Scientist: Our nanobody covers a patch of strands, with adjoining loops and helices, on a YdhG-like domain-containing protein from Geodermatophilaceae.

Target: MPTDPEADDLLSEHPEAVAATAQRLRTVLLEAHPQLEERVRRGWHSINYRDPVAGFVCAIFPTADRVQLVFEHGARLPDPEGRLSGTGKQVRTLDLTTPEEVDAAVVATFLDHAVELGAALRSR

Starting binder: QLQLVESGGGLVQAGGSLRLSCTASGSANLMGWFRQGPGKEREFVAYIMLWDGTTYYADSVKGRFTISRDNAKNTLYLQMNSLKSEDTAVYYCAADIFGRDWYDVWGKGTRVTVSS

Backbone model:
């Protein structure tokens, strides 16, 4: 499983709660989809995830006071409970402030759909 | 093809202000400013998340610089206040498009010189 060793260094630059939330999220993502390739984008302060078939799937953006799990085409993901934030055409986020807010089943379900969507978009 | 064109650089006295602009020819998910000072490596200055307007700043510019976006004009701004000689650099507009094979789009840069 290709994890990026720079992720701990990047997260250490953020407040403890933000770092812990992002670390929990990394674990959940990779346990649900161990095929994902993790890469740190130091310039953009993000941790990006790609699938071999779907391409870009999601990214973790730690900020000053929260973590965003970003889905580029999140507007197309099933979200019957309205858990995703965003009002634009495509991008949606799951906004998290503590590790306890990270619901593994919810995250895995969005991730399943994001991988399926990405694979469908790239096959065309 | 996304293209980025910076403007607004120039010579300014320490303590002064300058506003940089960057016009984008298309859509991106993130936009930001980077800079390269004489003999230095390119460094992060600030970014803005185009999906919700969240901003993030390098410690060296926090409180002095403000990044913003005019969506109608597809233009990114960097308001630079309380300029210091250390801010002398070529400033580059950059954009990230998540699905583009881990690479960024860069402008040609605009030069800022802060004199004492």

Colleague: All structures and binding outcomes here are computed, not measured. Numbering is sequential along each chain. Substitutions are always the binder's, and the partners they contact are the target's.

Scientist: How does N29M, W51L, W102D compare with the start? N29 grazes E72 and V91; W51 contacts F61, Q68, V70, V91 and T93; W102 covers R39, N48 and R50.

Colleague: Its predicted affinity falls far short. The pose shifts: M29 reaches F61, L51 slides toward G86, and D102 has no steady partner.

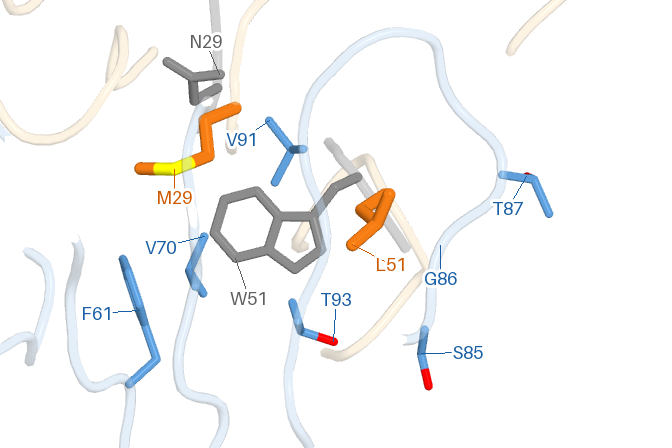
W51L and N29M near target F61 and V91, with old side chains gray, new ones orange and target residues blue. Only one of the repeated predictions is pictured each time, with dashes for its possible hydrogen bonds; the description keeps to bonds found in a majority of the models.

Scientist: Say whether Y47S, M49V, A94Y, F98L raises binding. Y47 and A94 touch W44, M49 touches F61, and F98 meets F56, F61, V70 and E72.

Colleague: It doesn't; predicted binding drops sharply. No reliable pose emerges to explain why.

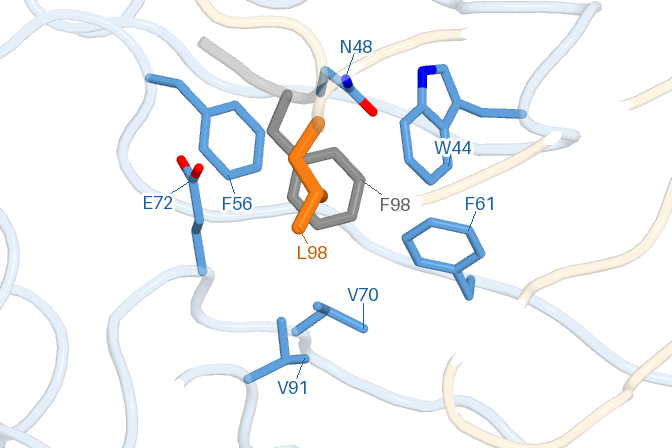
F98L near target F56, F61 and V70.

Scientist: Does L30F, M31D, Y47W, A94K help, or is it a liability? All the original residues touch W44, M31 only faintly, and L30 also meets F61.

Colleague: It's a major predicted liability. The placement is uncertain, but bulk and charge may crowd target W44.

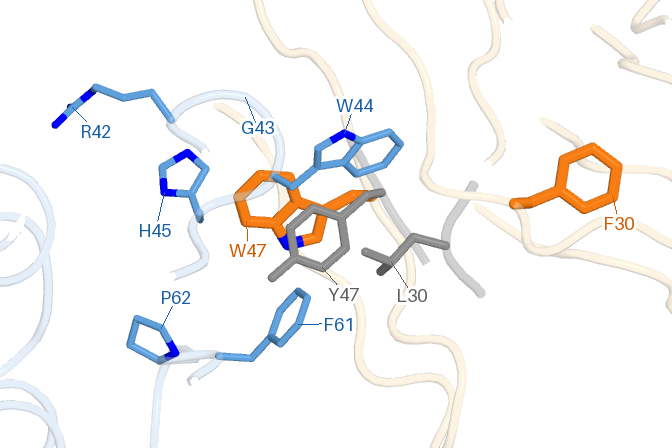
Y47W and L30F, overlaid on the earlier pose, near target W44 and F61.

Scientist: How does D96Y compare? D96 forms a salt bridge with R41 and rests against W44.

Colleague: It outperforms the start in the predictions and becomes the baseline. Y96 lies against R41 and W44 and hydrogen-bonds to N48, which probably more than repays the lost charge pair.

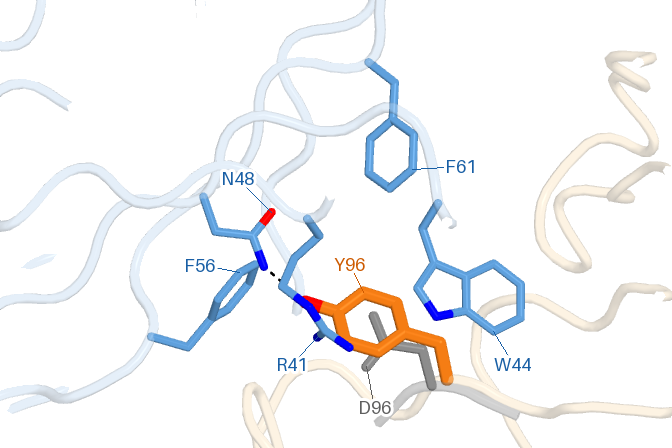
D96Y near target R41, W44 and N48.

Scientist: Does L30N, A94V, W102S, D104N raise binding? L30 touches W44 and F61, A94 touches W44, W102 covers R39 and R50, and D104 bonds to R41 and W44.

Colleague: No, modelled binding falls steeply. V94 still meets W44 and S102 bonds to N48, but N30 loses F61 and N104 loses the R41 salt bridge, both plausible costs.

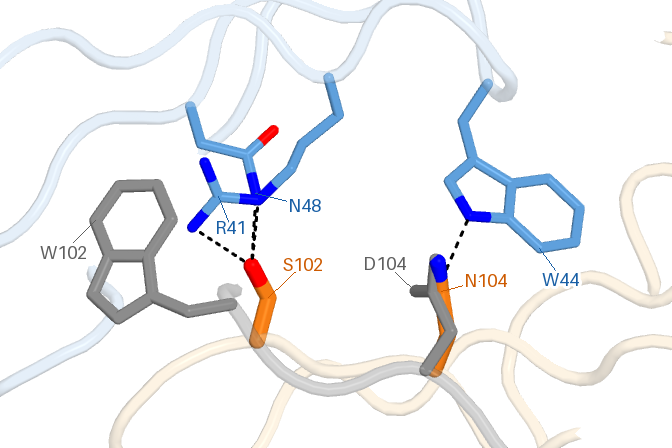
W102S and D104N near target R41, W44 and N48, with the old binder overlaid on the new pose.

Scientist: Is N29D, F98L, W102E an improvement or a liability? N29 grazes V91, F98 meets F56, F61, V70 and E72, and W102 covers R39 and R50.

Colleague: It improves predicted binding and becomes the baseline. L98 keeps those partners and adds V91, while E102 forms a salt bridge with R50. Together these may outweigh placing D29 near the similarly charged E72.

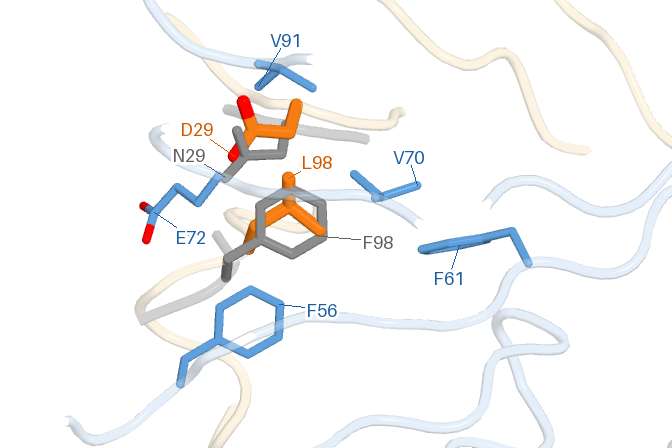
F98L and N29D near target F61, E72 and V91.

Scientist: How does D29A, Y47W, Y96M compare? D29 sits near E72, Y47 touches W44, and Y96 contacts W44, F61 and N48.

Colleague: It falls far below the baseline in predicted affinity. A29 has no stable contact and W47 adds F61, but M96 lacks the N48 hydrogen bond and binder L98 loses F61 and V70, possibly loosening the interface.

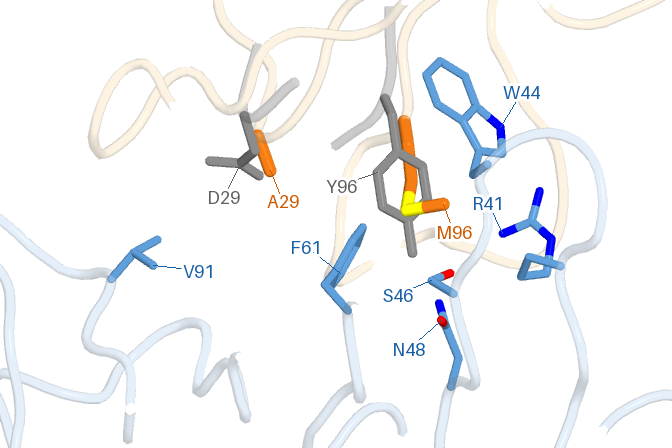
Y96M and D29A near target W44, N48 and V91.

Scientist: Say whether G99S raises binding. G99's backbone hydrogen-bonds to E72.

Colleague: It doesn't; predicted binding is flat, so the baseline stays. Serine adds a hydrogen bond to E72, perhaps offset by binder L98 leaving V70 and V91.

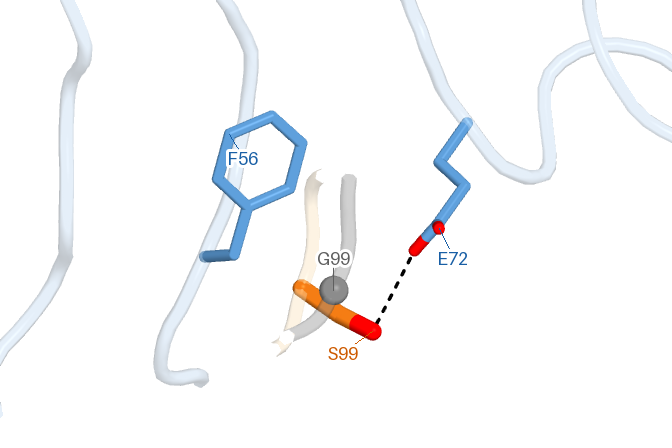
G99S near target F56 and E72.

Scientist: Does L30M, L98Y, G99T help or hurt? L30 touches W44 and F61, L98 occupies the patch around F56 and F61, and G99 bonds to E72.

Colleague: It's predicted to hurt badly. M30 keeps its partners, but Y98 loses V91 and T99 loses the backbone bond, suggesting the bulkier loop sits poorly.

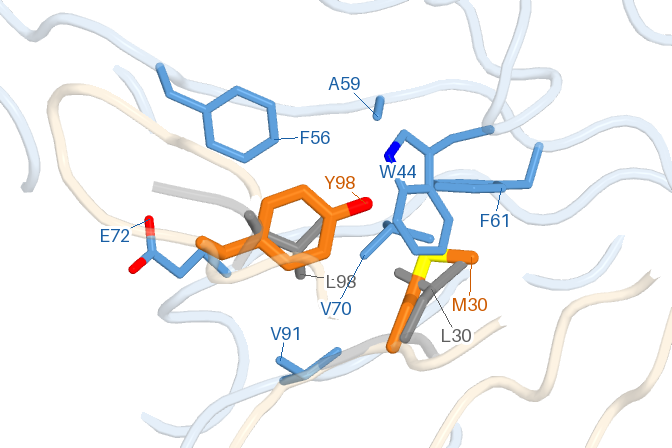
L98Y and L30M near target W44, F56 and F61.

Scientist: How does Y47F, M49V, L98S, D101Q fare? Y47 touches W44, M49 meets F61 and Q68, L98 fills its patch, and D101 contacts R41, N48, R50 and F56.

Colleague: Computed binding falls far short, without a trustworthy pose. Removing hydrophobic bulk and the charge facing target R50 could both contribute.

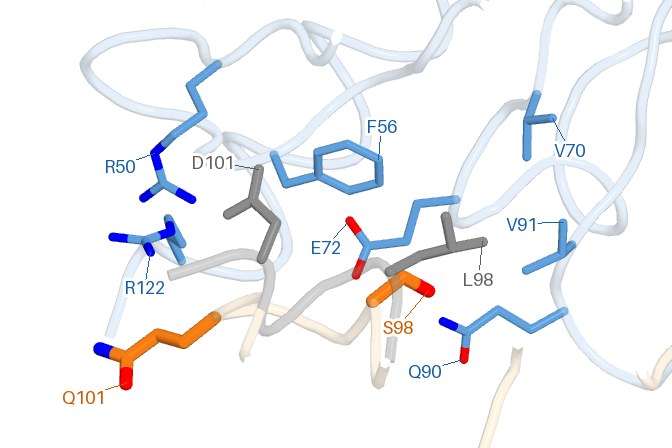
L98S and D101Q near target R50, F56 and V70.

Scientist: Does D52S, Y96E, L98Y raise binding? D52 bonds to R66 and Q68, Y96 contacts W44, F61 and N48, and L98 lies against the F61 patch.

Colleague: No, it greatly lowers predicted binding. E96 pairs with R41, but the bonds to target R66, Q68 and N48 from these positions disappear, and Y98 leaves F61 and V70. Those losses likely dominate.

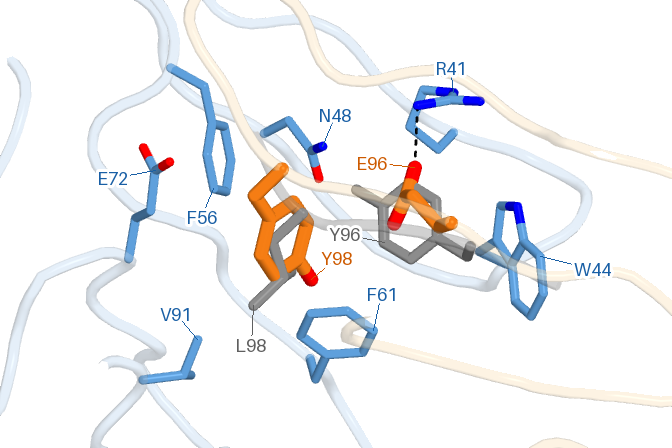
L98Y and Y96E near target R41, W44 and F56.

Scientist: Is R100L an improvement or a liability? R100 has no consistent partner.

Colleague: Neither; it's neutral in the predictions and isn't kept. Leucine finds no partner either, which probably explains it.

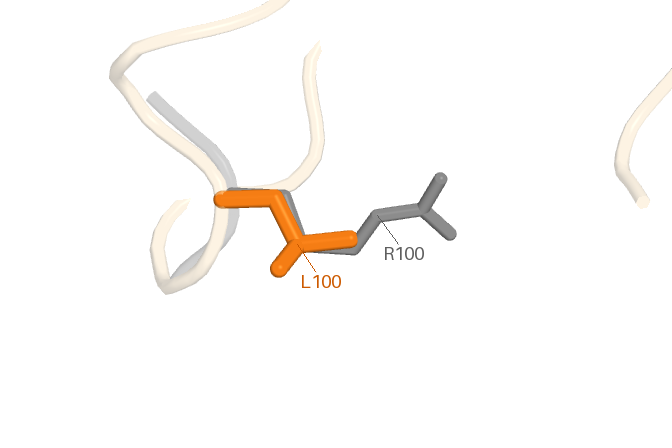
R100L, with no target residue close enough to draw.

Scientist: How does Y47S, M49W, G99N compare? Y47 touches W44, M49 meets F61 and Q68, and G99 bonds to E72.

Colleague: Its expected affinity is far lower. S47 still touches W44 and W49 meets F61 and V70, but N99 loses the backbone bond to E72, one possible cause.

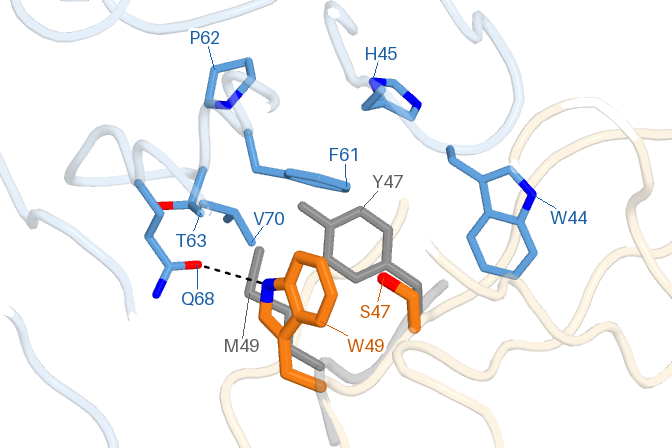
M49W and Y47S near target W44, F61 and V70.

Scientist: Say whether D29E, L30P, G32R, D104E raises binding. D29 neighbors E72, L30 touches W44 and F61, G32 grazes W44, and D104 bonds to R41 and W44.

Colleague: It doesn't; modelled binding plummets, and no dependable pose results. Proline may distort the loop, and arginine may not fit beside target W44.

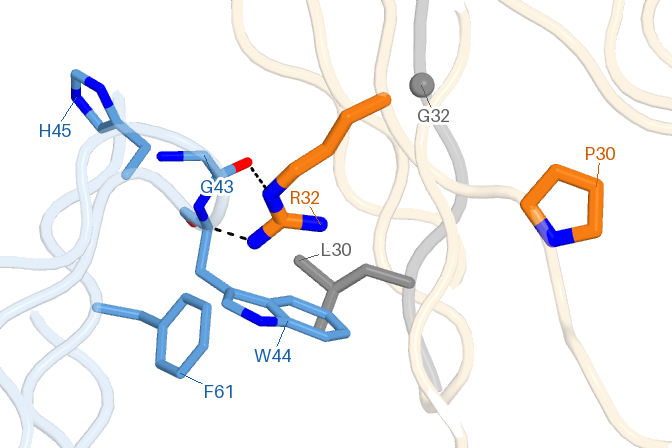
G32R and L30P near target W44 and F61.

Scientist: Does Y56W, L98I, D104E help or hurt? Y56 contacts H14, H45, T63 and A64, L98 fills the F61 patch, and D104 bonds to R41 and W44.

Colleague: It's a large predicted liability. W56 keeps its neighbors without the H14 hydrogen bond, I98 loses V70 and V91, and E104 loses the R41 salt bridge. Similar chemistry apparently doesn't guarantee similar fit.

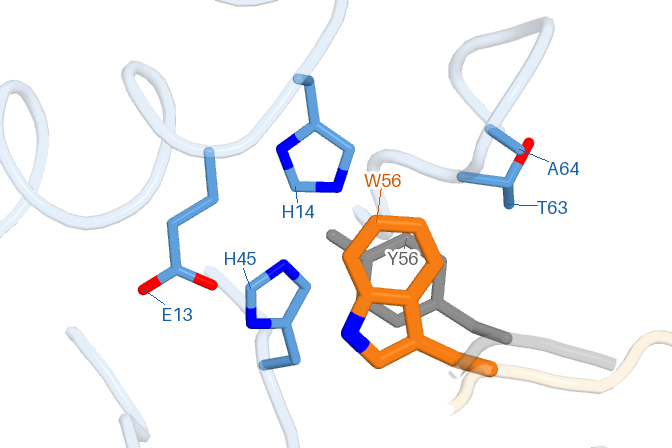
Y56W near target H14, H45 and T63.

Scientist: How does G32W, D52L, G99W compare? G32 grazes W44, D52 bonds to R66 and Q68, and G99 bonds to E72.

Colleague: It's predicted to fall far short. The pose is unresolved, though tryptophans replacing glycines could clash, and leucine cannot form a salt bridge.

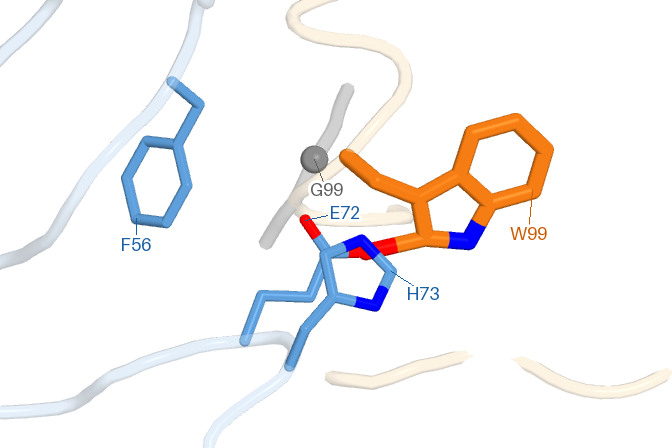
G99W near target F56, E72 and H73.

Scientist: Does A28S, M49A, G99S, Y103K raise binding? A28 and Y103 lack steady partners, M49 meets F61 and Q68, and G99 bonds to E72.

Colleague: It does in the predictions, and becomes the baseline. S28, A49 and K103 make no lasting contacts, while S99 adds a bond to E72. Binder Y47 now reaches F61, and Y96 hydrogen-bonds to R41. G99S alone is neutral, so the other substitutions probably matter, perhaps by letting neighbors settle.

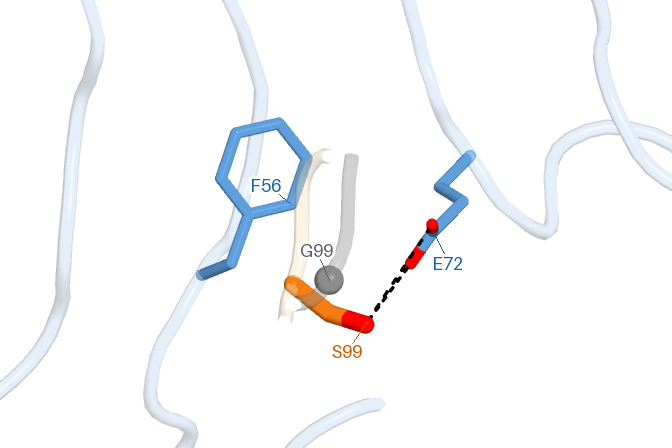
G99S near target F56 and E72.

Scientist: Is W51H an improvement or a liability? W51 lies against F61, V70, V91 and T93 and hydrogen-bonds to Q68.

Colleague: It's a predicted liability, so tryptophan stays. H51 retains only V91 and T93; the smaller ring seems unable to span the patch.

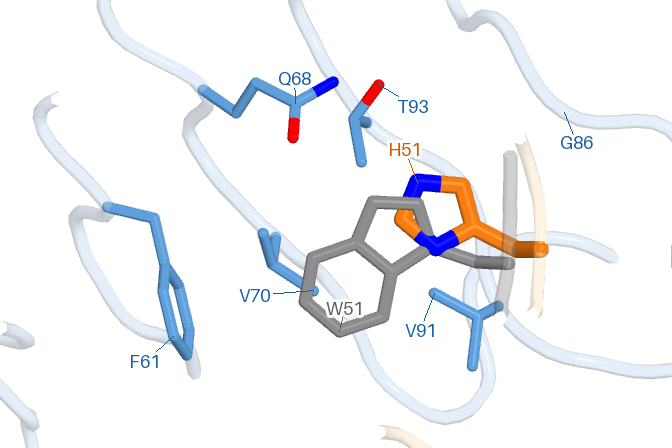
W51H near target F61, Q68, V91 and T93.

Scientist: Which design is best overall?

Colleague: The one carrying A28S, N29D, M49A, D96Y, F98L, G99S, W102E and Y103K. It has a confidently modelled interface and far better predicted binding than the start.

Its sequence: QLQLVESGGGLVQAGGSLRLSCTASGSSDLMGWFRQGPGKEREFVAYIALWDGTTYYADSVKGRFTISRDNAKNTLYLQMNSLKSEDTAVYYCAAYILSRDEKDVWGKGTRVTVSS

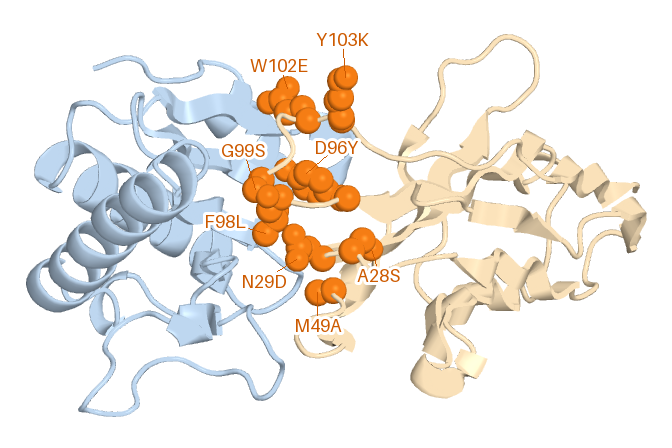
The whole final complex, with target pale blue, binder pale orange and side chains differing from the start as orange spheres.

Scientist: What does this target want from a binder?

Colleague: The predictions favor hydrophobic cover over target W44 and F61 from binder L30, F34 and Y47, with a broad tryptophan at 51 and leucine at 98. They favor tyrosine at 96, whose ring packs while its hydroxyl can hydrogen-bond. Only positions 51 and 96 among these have support from single substitutions.

Around that core, the favored design pairs binder acids with target arginines: D52 with R66, D101 with R50, E102 now with R39, and D104 with R41. It also keeps binder Y56 bonded to H14, and the predictions favor glycine or serine at 99 for the backbone bond to E72.

They disfavor shrinking binder W51, and combinations that enlarge positions 32, 94 or 99 substantially or strip the acids at 52, 101 or 104, although grouped substitutions leave individual blame uncertain.